The starting design is a nanobody that sits against an archaeal winged helix-turn-helix transcriptional regulator, mainly through its CDR2 loop.

Target sequence: MSIDGVIRYSDCLINIVMVADAGCENMVTDKVKRELEMLKRHLIILKHVMENEPIGILKLAEETGIPSHKVRYSLRVLEQEGLIAASAPGAVTTERTEAFLRDLDIAIDGLQETVRGLKEIKLER

Starting nanobody: QVQLVESGGGLVQAEGSLRLSCLVSGDIPDLKTGGWYRQAPGKQREFVARINRNGRTKYADSVRGRFTISKDNSKKTLYLQMGSLQPEDTAVYYCRLFNSPPYWGQGTQVTVSS

The two are predicted to dock like this:
């Protein structure tokens, strides 16, 4: 990476030659922003499962306003993490859900501190 | 403004029973999902029980079979029936509503003597 200390051999390299730095910085922070938005969607869906379990994909989509294919994806992620399980009448929470929720505030506070730390890095000119 | 007030705590002998109540007052049309948490001195607050809008219940392993959560939407009240109490159940018990933002009560002390 650091051979020329400048530019990766990538689409970002091509963009720097043709377009200002804004393109590469947007790619970096936009990716993190999209991951946070996905986390928010997962948590919204988890909250609705907790409140209305058992509940199916179509009902979740109706109540959250989230498209059903995104609801299905979030349920798959939550199931892989052990936070929900499938059942005949719909998605339900598991015993691991409460442990996850207990630790979530600490994890979110840590993310906030990390973001605050990024602002302390002054990349000026 | 929504307020939650717990009652029914106190001192009880081991193997005894207590029933906690959580009266919800203020501008809320009905109860949805509510629960009970507890915190012993020097420990993290831990989940005890939850009852959702459909009446489905969940319990921490440490209380399963001994505690029963219920609600009465007409009285805007959550209940926790605690049986076979042990000294390890000694804690401040808090009720919670799972609204956004969540509402918490001030807590009620339960002390189980050996």
């Amino acid at each position: 990476m650091s051979i020329d200390g400048v530019i990766r051999y990538s689409d970002c390299l091509i963009n720097i030659v043709m377009v200002a730095d804004a393109g590469c910085e947007n790619m970096v922070t936009d990716k993190v922003k999209r991951e946070l938005e996905m986390l928010k969607r997962h948590l919204i869906i988890l909250k609705h499962v907790m409140e209305n379990e058992p509940i199916g994909i179509l009902k979740l989509a109706e109540e959250t306003g989230i498209p059903s294919h995104k609801v299905r994806y979030s349920l798959r992620v939550l199931e892989q993490e052990g936070l929900i399980a499938a059942s005949a009448p719909g998605a339900v929470t598991t015993e691991r859900t409460e442990a996850f929720l207990r630790d979530l505030d600490i994890a979110i506070d840590g993310l906030q501190e990390t973001v605050r730390g990024l602002k302390e890095i002054k990349l000026e000119r | 403004q929504v307020q939650l007030v717990e009652s029914g705590g106190g001192l009880v002998q081991a193997e005894g029973s207590l029933r906690l109540s959580c009266l919800v007052s203020g501008d809320i049309p009905d109860l949805k999902t509510g629960g009970w948490y507890r915190q012993a001195p020097g420990k993290q607050r831990e989940f005890v029980a939850r009852i959702n809008r459909n009446g489905r219940t969940k319990y921490a392993d440490s209380v399963r079979g001994r505690f029963t959560i219920s609600k009465d939407n007409s009285k805007k009240t959550l209940y926790l029936q605690m049986g076979s109490l042990q000294p390890e159940d000694t804690a401040v018990y808090y009720c919670r509503l799972f609204n956004s933002p969540p509402y918490w009560g001030q807590g009620t002390q339960v002390t189980v003597s050996s």

Residues are numbered sequentially along each chain, without an antibody numbering scheme. All structures and binding outcomes here are computed predictions, not experimental measurements.

The site spans the end of a target helix and the following loop (Met50 to Pro54), along with a second stretch from Val92 to Leu101. Binder Arg50 lies against target Met50, forms salt bridges with Glu53 and Glu98, and hydrogen bonds to Thr93. Binder Asn52, Arg53, Asn54 and Lys58 bond to the target backbone, while Arg56 rests on target Pro54. On either side, CDR1 Thr33 meets target Glu51, CDR3 Phe98 meets Met50, and framework Phe47 meets Glu98.

Each mutant is built from and compared with the baseline, the best design up to that point. Mutations always refer to the binder.

## Thr33Val and Ser100Phe

Per the model, Thr33Val with Ser100Phe probably boosts affinity for the target. In CDR1, valine gives up threonine's hydrogen bond to the target Glu51 backbone but lies against both Met50 and Glu51. In CDR3, phenylalanine trades a hydrogen bond to target Lys47 for contact with Lys47, Leu101 and Leu104. Extra nonpolar burial may explain the gain, though neither mutation can take sole credit. This mutant becomes the baseline.

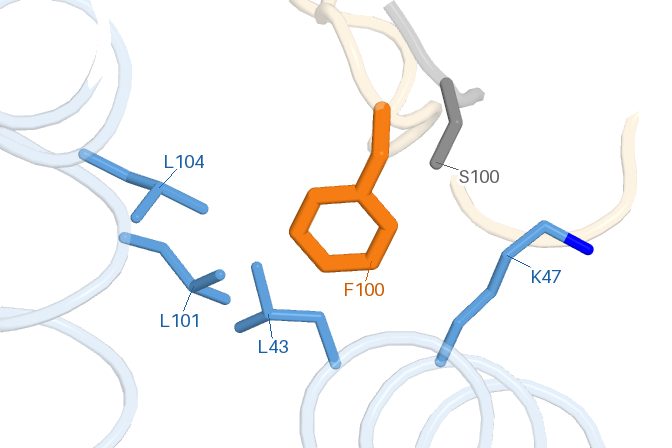
Ser100Phe near target Lys47, Leu101 and Leu104, with the old binder laid onto the new pose, the old side chain gray, the new one orange and target residues blue. Each close-up shows one of several predicted models, with close polar atoms joined by dashes; some don't hold up in repeat predictions, and the text doesn't count them.

## Arg50His and Arg96Leu

The predicted effect of Arg50His with Arg96Leu on binding is strongly detrimental, and the model cannot place the mutant reliably. Histidine is shorter than arginine and mostly uncharged, so it is unlikely to bridge target Glu53 and Glu98 from CDR2. Leucine in CDR3 cannot supply Arg96's side-chain hydrogen bond to the target Leu101 backbone. Either loss could be responsible, and both arginines stay.

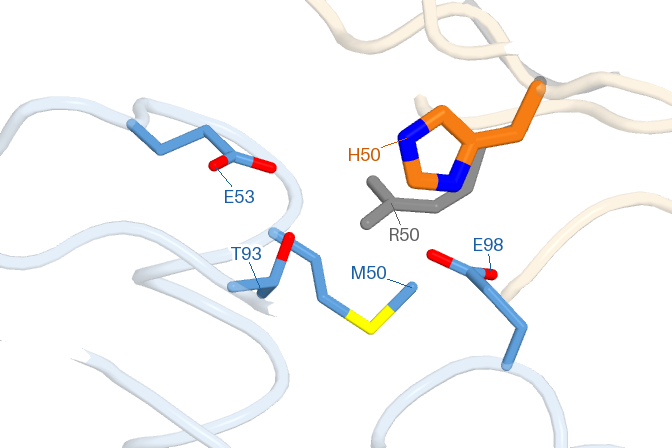
Arg50His laid onto the earlier pose, with target Met50, Glu53, Thr93 and Glu98.

## Asn52Tyr and Arg56Tyr

Carrying Asn52Tyr and Arg56Tyr, the modelled complex appears far less stable than the baseline and has no dependable arrangement. In the baseline, binder Asn52 bonds to the target Met50 backbone and touches Glu51, while Arg56 leans on Glu53. Two large rings could crowd this part of CDR2, but the pair does not reveal whether both are at fault. The mutant is dropped.

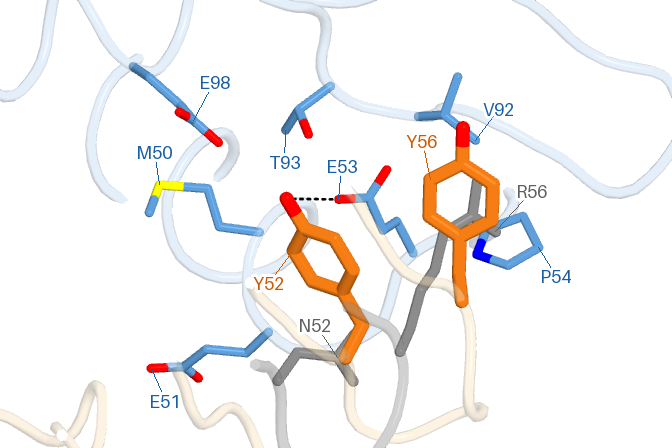
Asn52Tyr and Arg56Tyr, with target Met50, Glu51, Glu53, Pro54 and Val92.

## Val33Thr and Phe100Leu

Val33Thr together with Phe100Leu is predicted to lower affinity. Threonine hydrogen bonds to target Glu51 but loses valine's contact with Met50. Leucine only grazes target Leu43, Leu104 and Asp105, whereas phenylalanine rests against Lys47, Leu101 and Leu104. Thinner nonpolar contact at one or both positions plausibly outweighs the polar gains, which include a backbone bond from binder Arg45 to target Arg102. The baseline is unchanged.

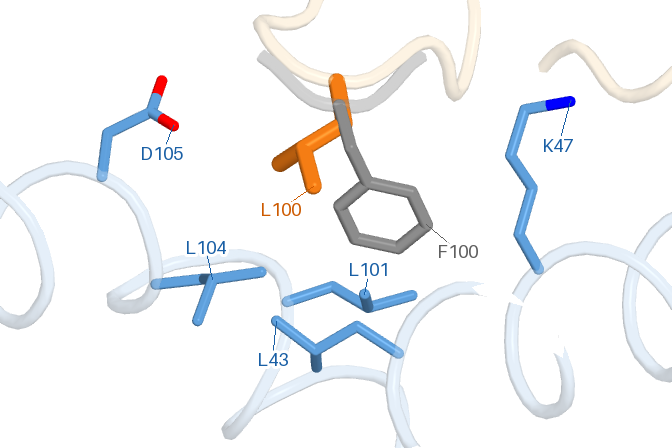
Phe100Leu, with target Leu43, Lys47, Leu101, Leu104 and Asp105.

## Lys32Gly and Asn52Ala

Lys32Gly with Asn52Ala has a sharply unfavorable effect on computed binding, leaving the pose uncertain. Glycine removes a CDR1 side chain that lies along target Glu51, albeit close to the similarly charged Lys47. Alanine removes the amide that binder Asn52 offers the target backbone. Easing the repulsion with Lys47 apparently does not compensate, and neither mutation is kept.

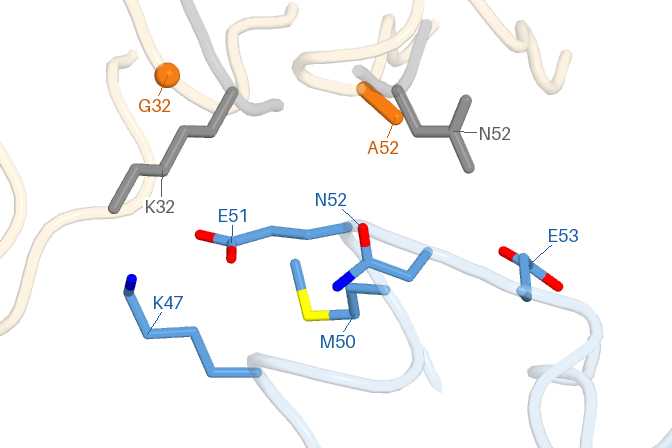
Lys32Gly and Asn52Ala, with target Lys47, Met50, Glu51 and Glu53.

## Arg50Ser and Lys58Arg

With Arg50Ser and Lys58Arg, the predicted complex looks much less stable than the baseline, and no convincing pose emerges. Serine has neither the reach nor the charge for Arg50's salt bridges to target Glu53 and Glu98. Arginine at 58 preserves the charge of a lysine that bonds to the target Thr93 backbone. The more drastic change at 50 is the likelier cause, and the pair is discarded.

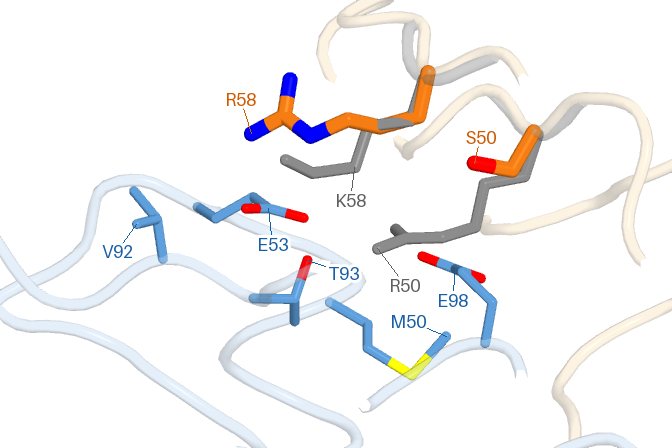
Arg50Ser and Lys58Arg laid onto the earlier pose, with target Met50, Glu53, Thr93 and Glu98.

## Arg56Tyr

According to the model, Arg56Tyr alone probably raises affinity. Arginine touches only target Glu53, while tyrosine spreads across Glu53, Pro54 and Val92. A flat ring seems well suited to the nonpolar proline and valine surface, even though binder Phe100 loses its contact with target Leu101. This also points to Asn52Tyr as the problem in the double tyrosine mutant. Tyr56 joins the baseline.

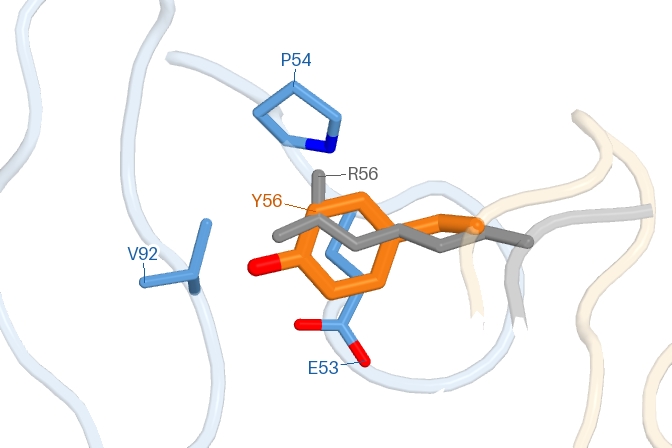
Arg56Tyr, with target Glu53, Pro54 and Val92.

## Lys58Leu

The computed effect of Lys58Leu on binding is about neutral. This CDR2 position loses its hydrogen bond to the target Thr93 backbone, and leucine merely brushes Thr93, Thr94, Glu95 and Glu98. Elsewhere, binder Tyr37 and Asp61 gain hydrogen bonds to target Glu98 and Glu95 respectively, while binder Arg53 loses its backbone bond to Glu51. These shifts may cancel out. The baseline keeps its lysine.

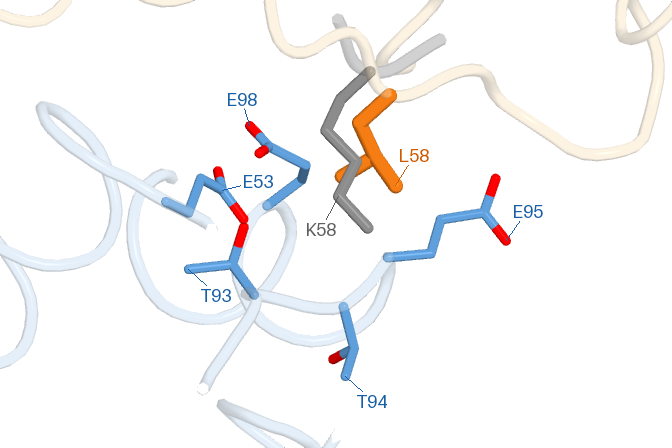
Lys58Leu, with target Thr93, Thr94, Glu95 and Glu98.

## Asn52Leu and Phe98Trp

The mutant with Asn52Leu and Phe98Trp appears to form a far less stable complex, which the model fails to position with any certainty. Binder Asn52 now bonds to the backbone of target Met50, Glu51 and Glu53, and leucine, though similar in size, has no polar group to take over. Tryptophan may also be too bulky where Phe98 meets target Met50 and Leu101. Neither is carried forward.

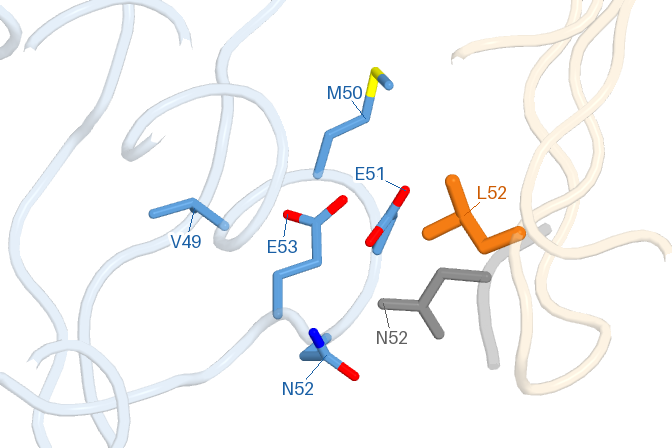
Asn52Leu, with target Val49 through Glu53.

## Lys32Glu and Arg53Ala

Lys32Glu with Arg53Ala is expected to reduce affinity greatly. Glutamate still lies against target Glu51, but now puts one negative charge beside another. Alanine at 53 makes only faint contact with Glu51, losing arginine's backbone bond to that residue and its hydrogen bond to target Asn52. Both mutations remove positive charge near an acidic surface, a plausible shared cause. The baseline stands.

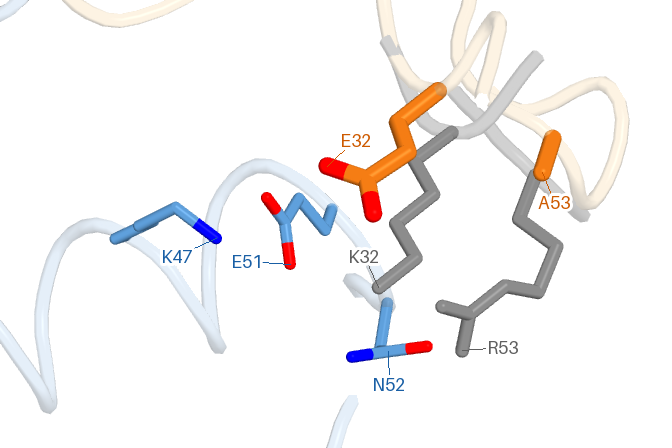
Lys32Glu and Arg53Ala, with target Lys47, Glu51 and Asn52.

## Arg50Tyr

Arg50Tyr on its own is highly detrimental to predicted binding, with no trustworthy pose. Tyrosine offers bulk and a hydroxyl, but cannot form salt bridges with target Glu53 and Glu98. Together with the histidine and serine mutants, this suggests that position 50 needs a long, positively charged side chain. Arg50 stays.

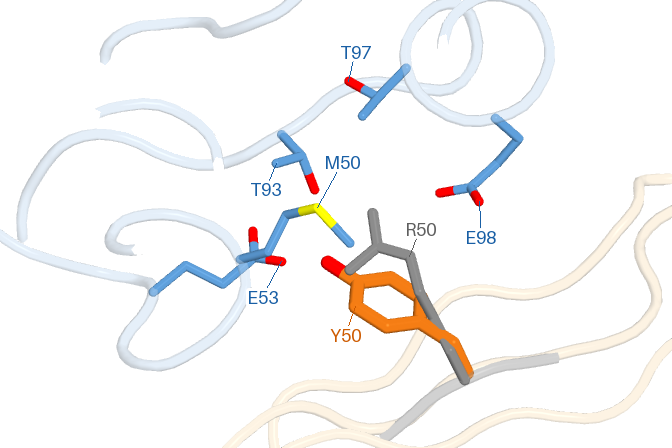
Arg50Tyr laid onto the earlier pose, with target Met50, Glu53, Thr93 and Glu98.

## Gly34Ala and Phe98Tyr

Carrying Gly34Ala and Phe98Tyr, the modelled complex appears more stable than the baseline. Tyrosine keeps the ring against target Met50 and Leu101 and adds a hydrogen bond to Glu98. Binder Tyr37 also bonds to that glutamate, while Arg50 loses some close contact with it. Position 34 in CDR1 has no persistent target contact before or after. The new hydroxyl is an appealing explanation, but alanine could help indirectly. Both enter the baseline.

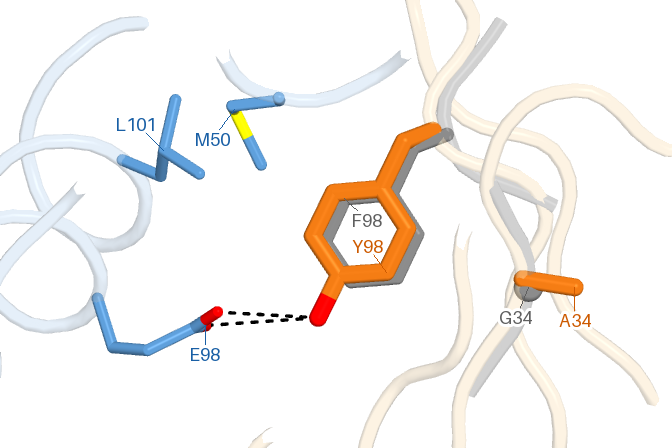
Gly34Ala and Phe98Tyr, with target Met50, Glu98 and Leu101.

## Phe100Ser

Per the model, Phe100Ser probably leaves affinity about where it is. By this stage phenylalanine touches only target Leu104, and serine makes no lasting contact. Binder Arg50 regains its close fit against target Glu98. The ring therefore seems dispensable in this background, but with no clear gain the baseline retains it.

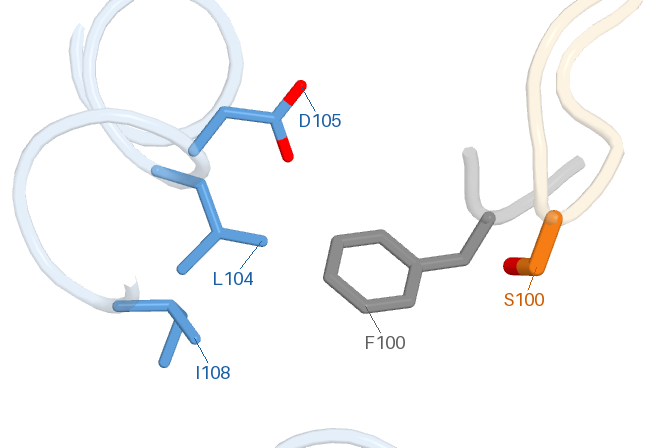
Phe100Ser, with target Leu104, Asp105 and Ile108.

## Asn54Arg and Arg96Leu

The modelled effect of Asn54Arg with Arg96Leu is very unfavorable, and the binder's placement becomes unreliable. In the baseline, Asn54 only skims target Glu51 and Asn52, and Arg96 only skims Leu101, so the contacts do not explain the result. Arg96Leu has now appeared in two poorly predicted mutants, though never alone. The pair is set aside.

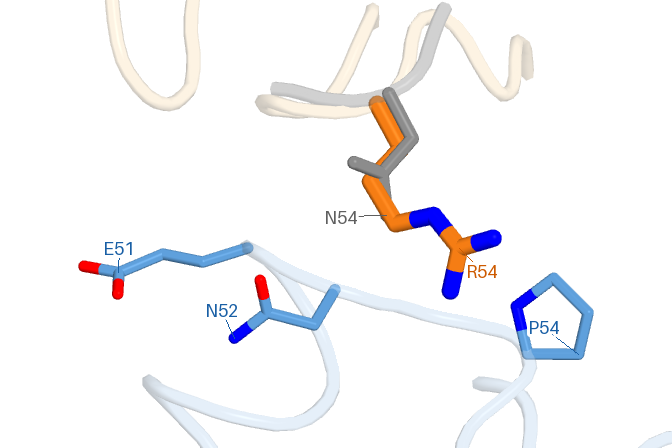
Asn54Arg laid onto the earlier pose, with target Glu51, Asn52 and Pro54.

## Val33Asp and Arg53Glu

With Val33Asp and Arg53Glu, the computed complex seems much less stable than the baseline and lacks a well-defined pose. Aspartate puts a charge where valine covers target Met50 and Glu51. Glutamate reverses the charge of Arg53, which in this baseline forms a salt bridge with Glu51. Repulsion from that target glutamate is a likely factor, and neither mutation is retained.

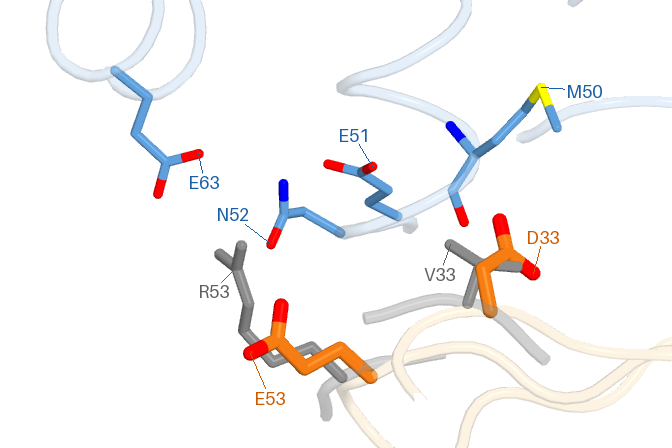
Val33Asp and Arg53Glu, with target Met50, Glu51, Asn52 and Glu63.

## Asn52Tyr

Asn52Tyr by itself is predicted to weaken binding severely, and the model finds no secure placement. Tyrosine probably cannot reproduce the amide's bonds to the backbone of target Met50, Glu51 and Glu53. Mutants containing small alanine or similarly sized leucine here also fare badly, which suggests that hydrogen-bonding geometry matters beyond size. The asparagine remains.

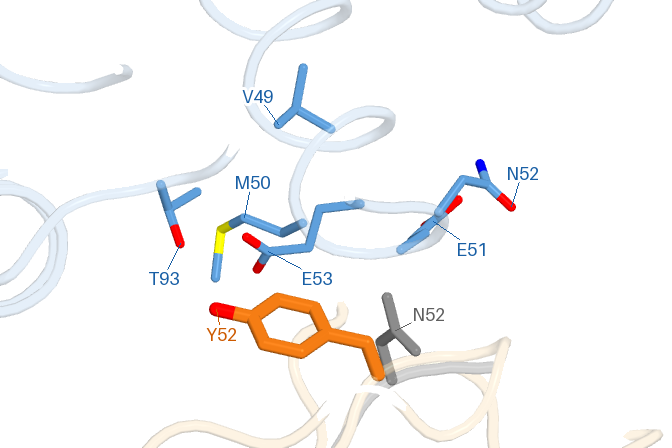
Asn52Tyr laid onto the earlier pose, with target Val49 through Glu53 and Thr93.

## Thr57Ala, Lys58Leu and Phe100Ser

The predicted effect of combining Thr57Ala, Lys58Leu and Phe100Ser is favorable. Leu58 settles against target Thr94 in place of lysine's bond to the Thr93 backbone. Position 57 in CDR2 makes no consistent target contact either way, Ser100 gives up target Leu104, and binder Arg53 loses its backbone bond to Glu51. Lys58Leu and Phe100Ser are each neutral in earlier single mutants, so Thr57Ala or the combination may be responsible, but the contacts do not show how. All three are kept.

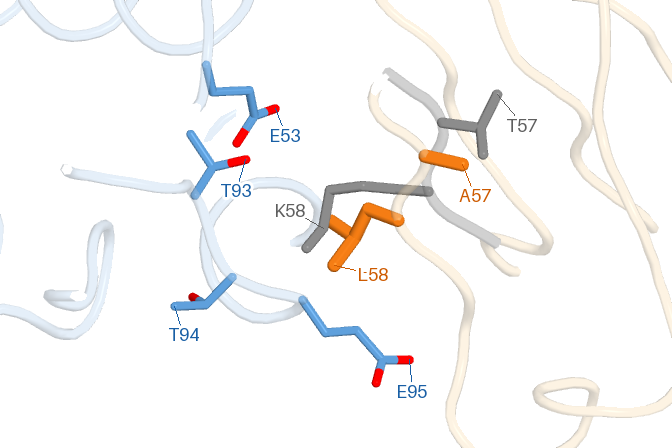
Thr57Ala and Lys58Leu, with target Glu53, Thr93, Thr94 and Glu95.

## The resulting design and what the target favors

This last mutant is the best design overall, with a confidently modelled interface and a large predicted improvement over the start. It carries Thr33Val, Gly34Ala, Arg56Tyr, Thr57Ala, Lys58Leu and Phe98Tyr, with position 100 back to serine.

Final nanobody: QVQLVESGGGLVQAEGSLRLSCLVSGDIPDLKVAGWYRQAPGKQREFVARINRNGYALYADSVRGRFTISKDNSKKTLYLQMGSLQPEDTAVYYCRLYNSPPYWGQGTQVTVSS

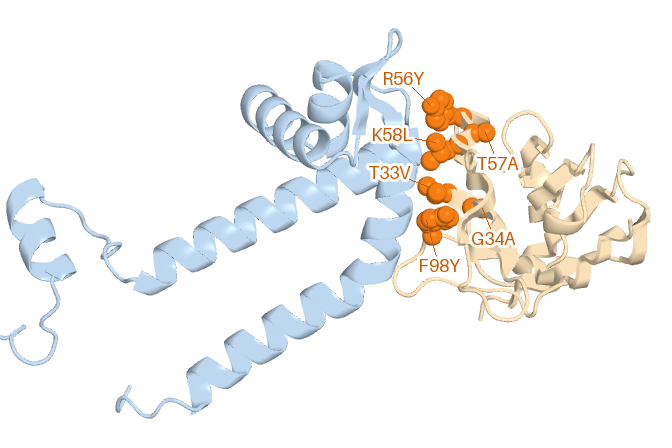
The whole final complex, with the target pale blue, the binder pale orange and side chains that differ from the start as orange spheres.

The predictions favor a precise polar core in CDR2: arginine at binder position 50 to bridge target Glu53 and Glu98, and asparagine at 52 to bond to the backbone of the helix end and loop. Around that core they favor tyrosine at 56 over target Pro54 and Val92. Valine at 33 against target Met50, and tyrosine at 98 reaching Met50, Leu101 and Glu98, also look suitable, although each arrives with a partner mutation. Position 58 accepts lysine or leucine, and position 100 needs no large side chain in the later designs.

The predictions argue most directly against replacing binder Arg50 or Asn52. On evidence from paired mutations, they also discourage acidic residues at 32, 33 and 53, all near target Glu51, and suggest keeping Lys32, Arg53 and Arg96.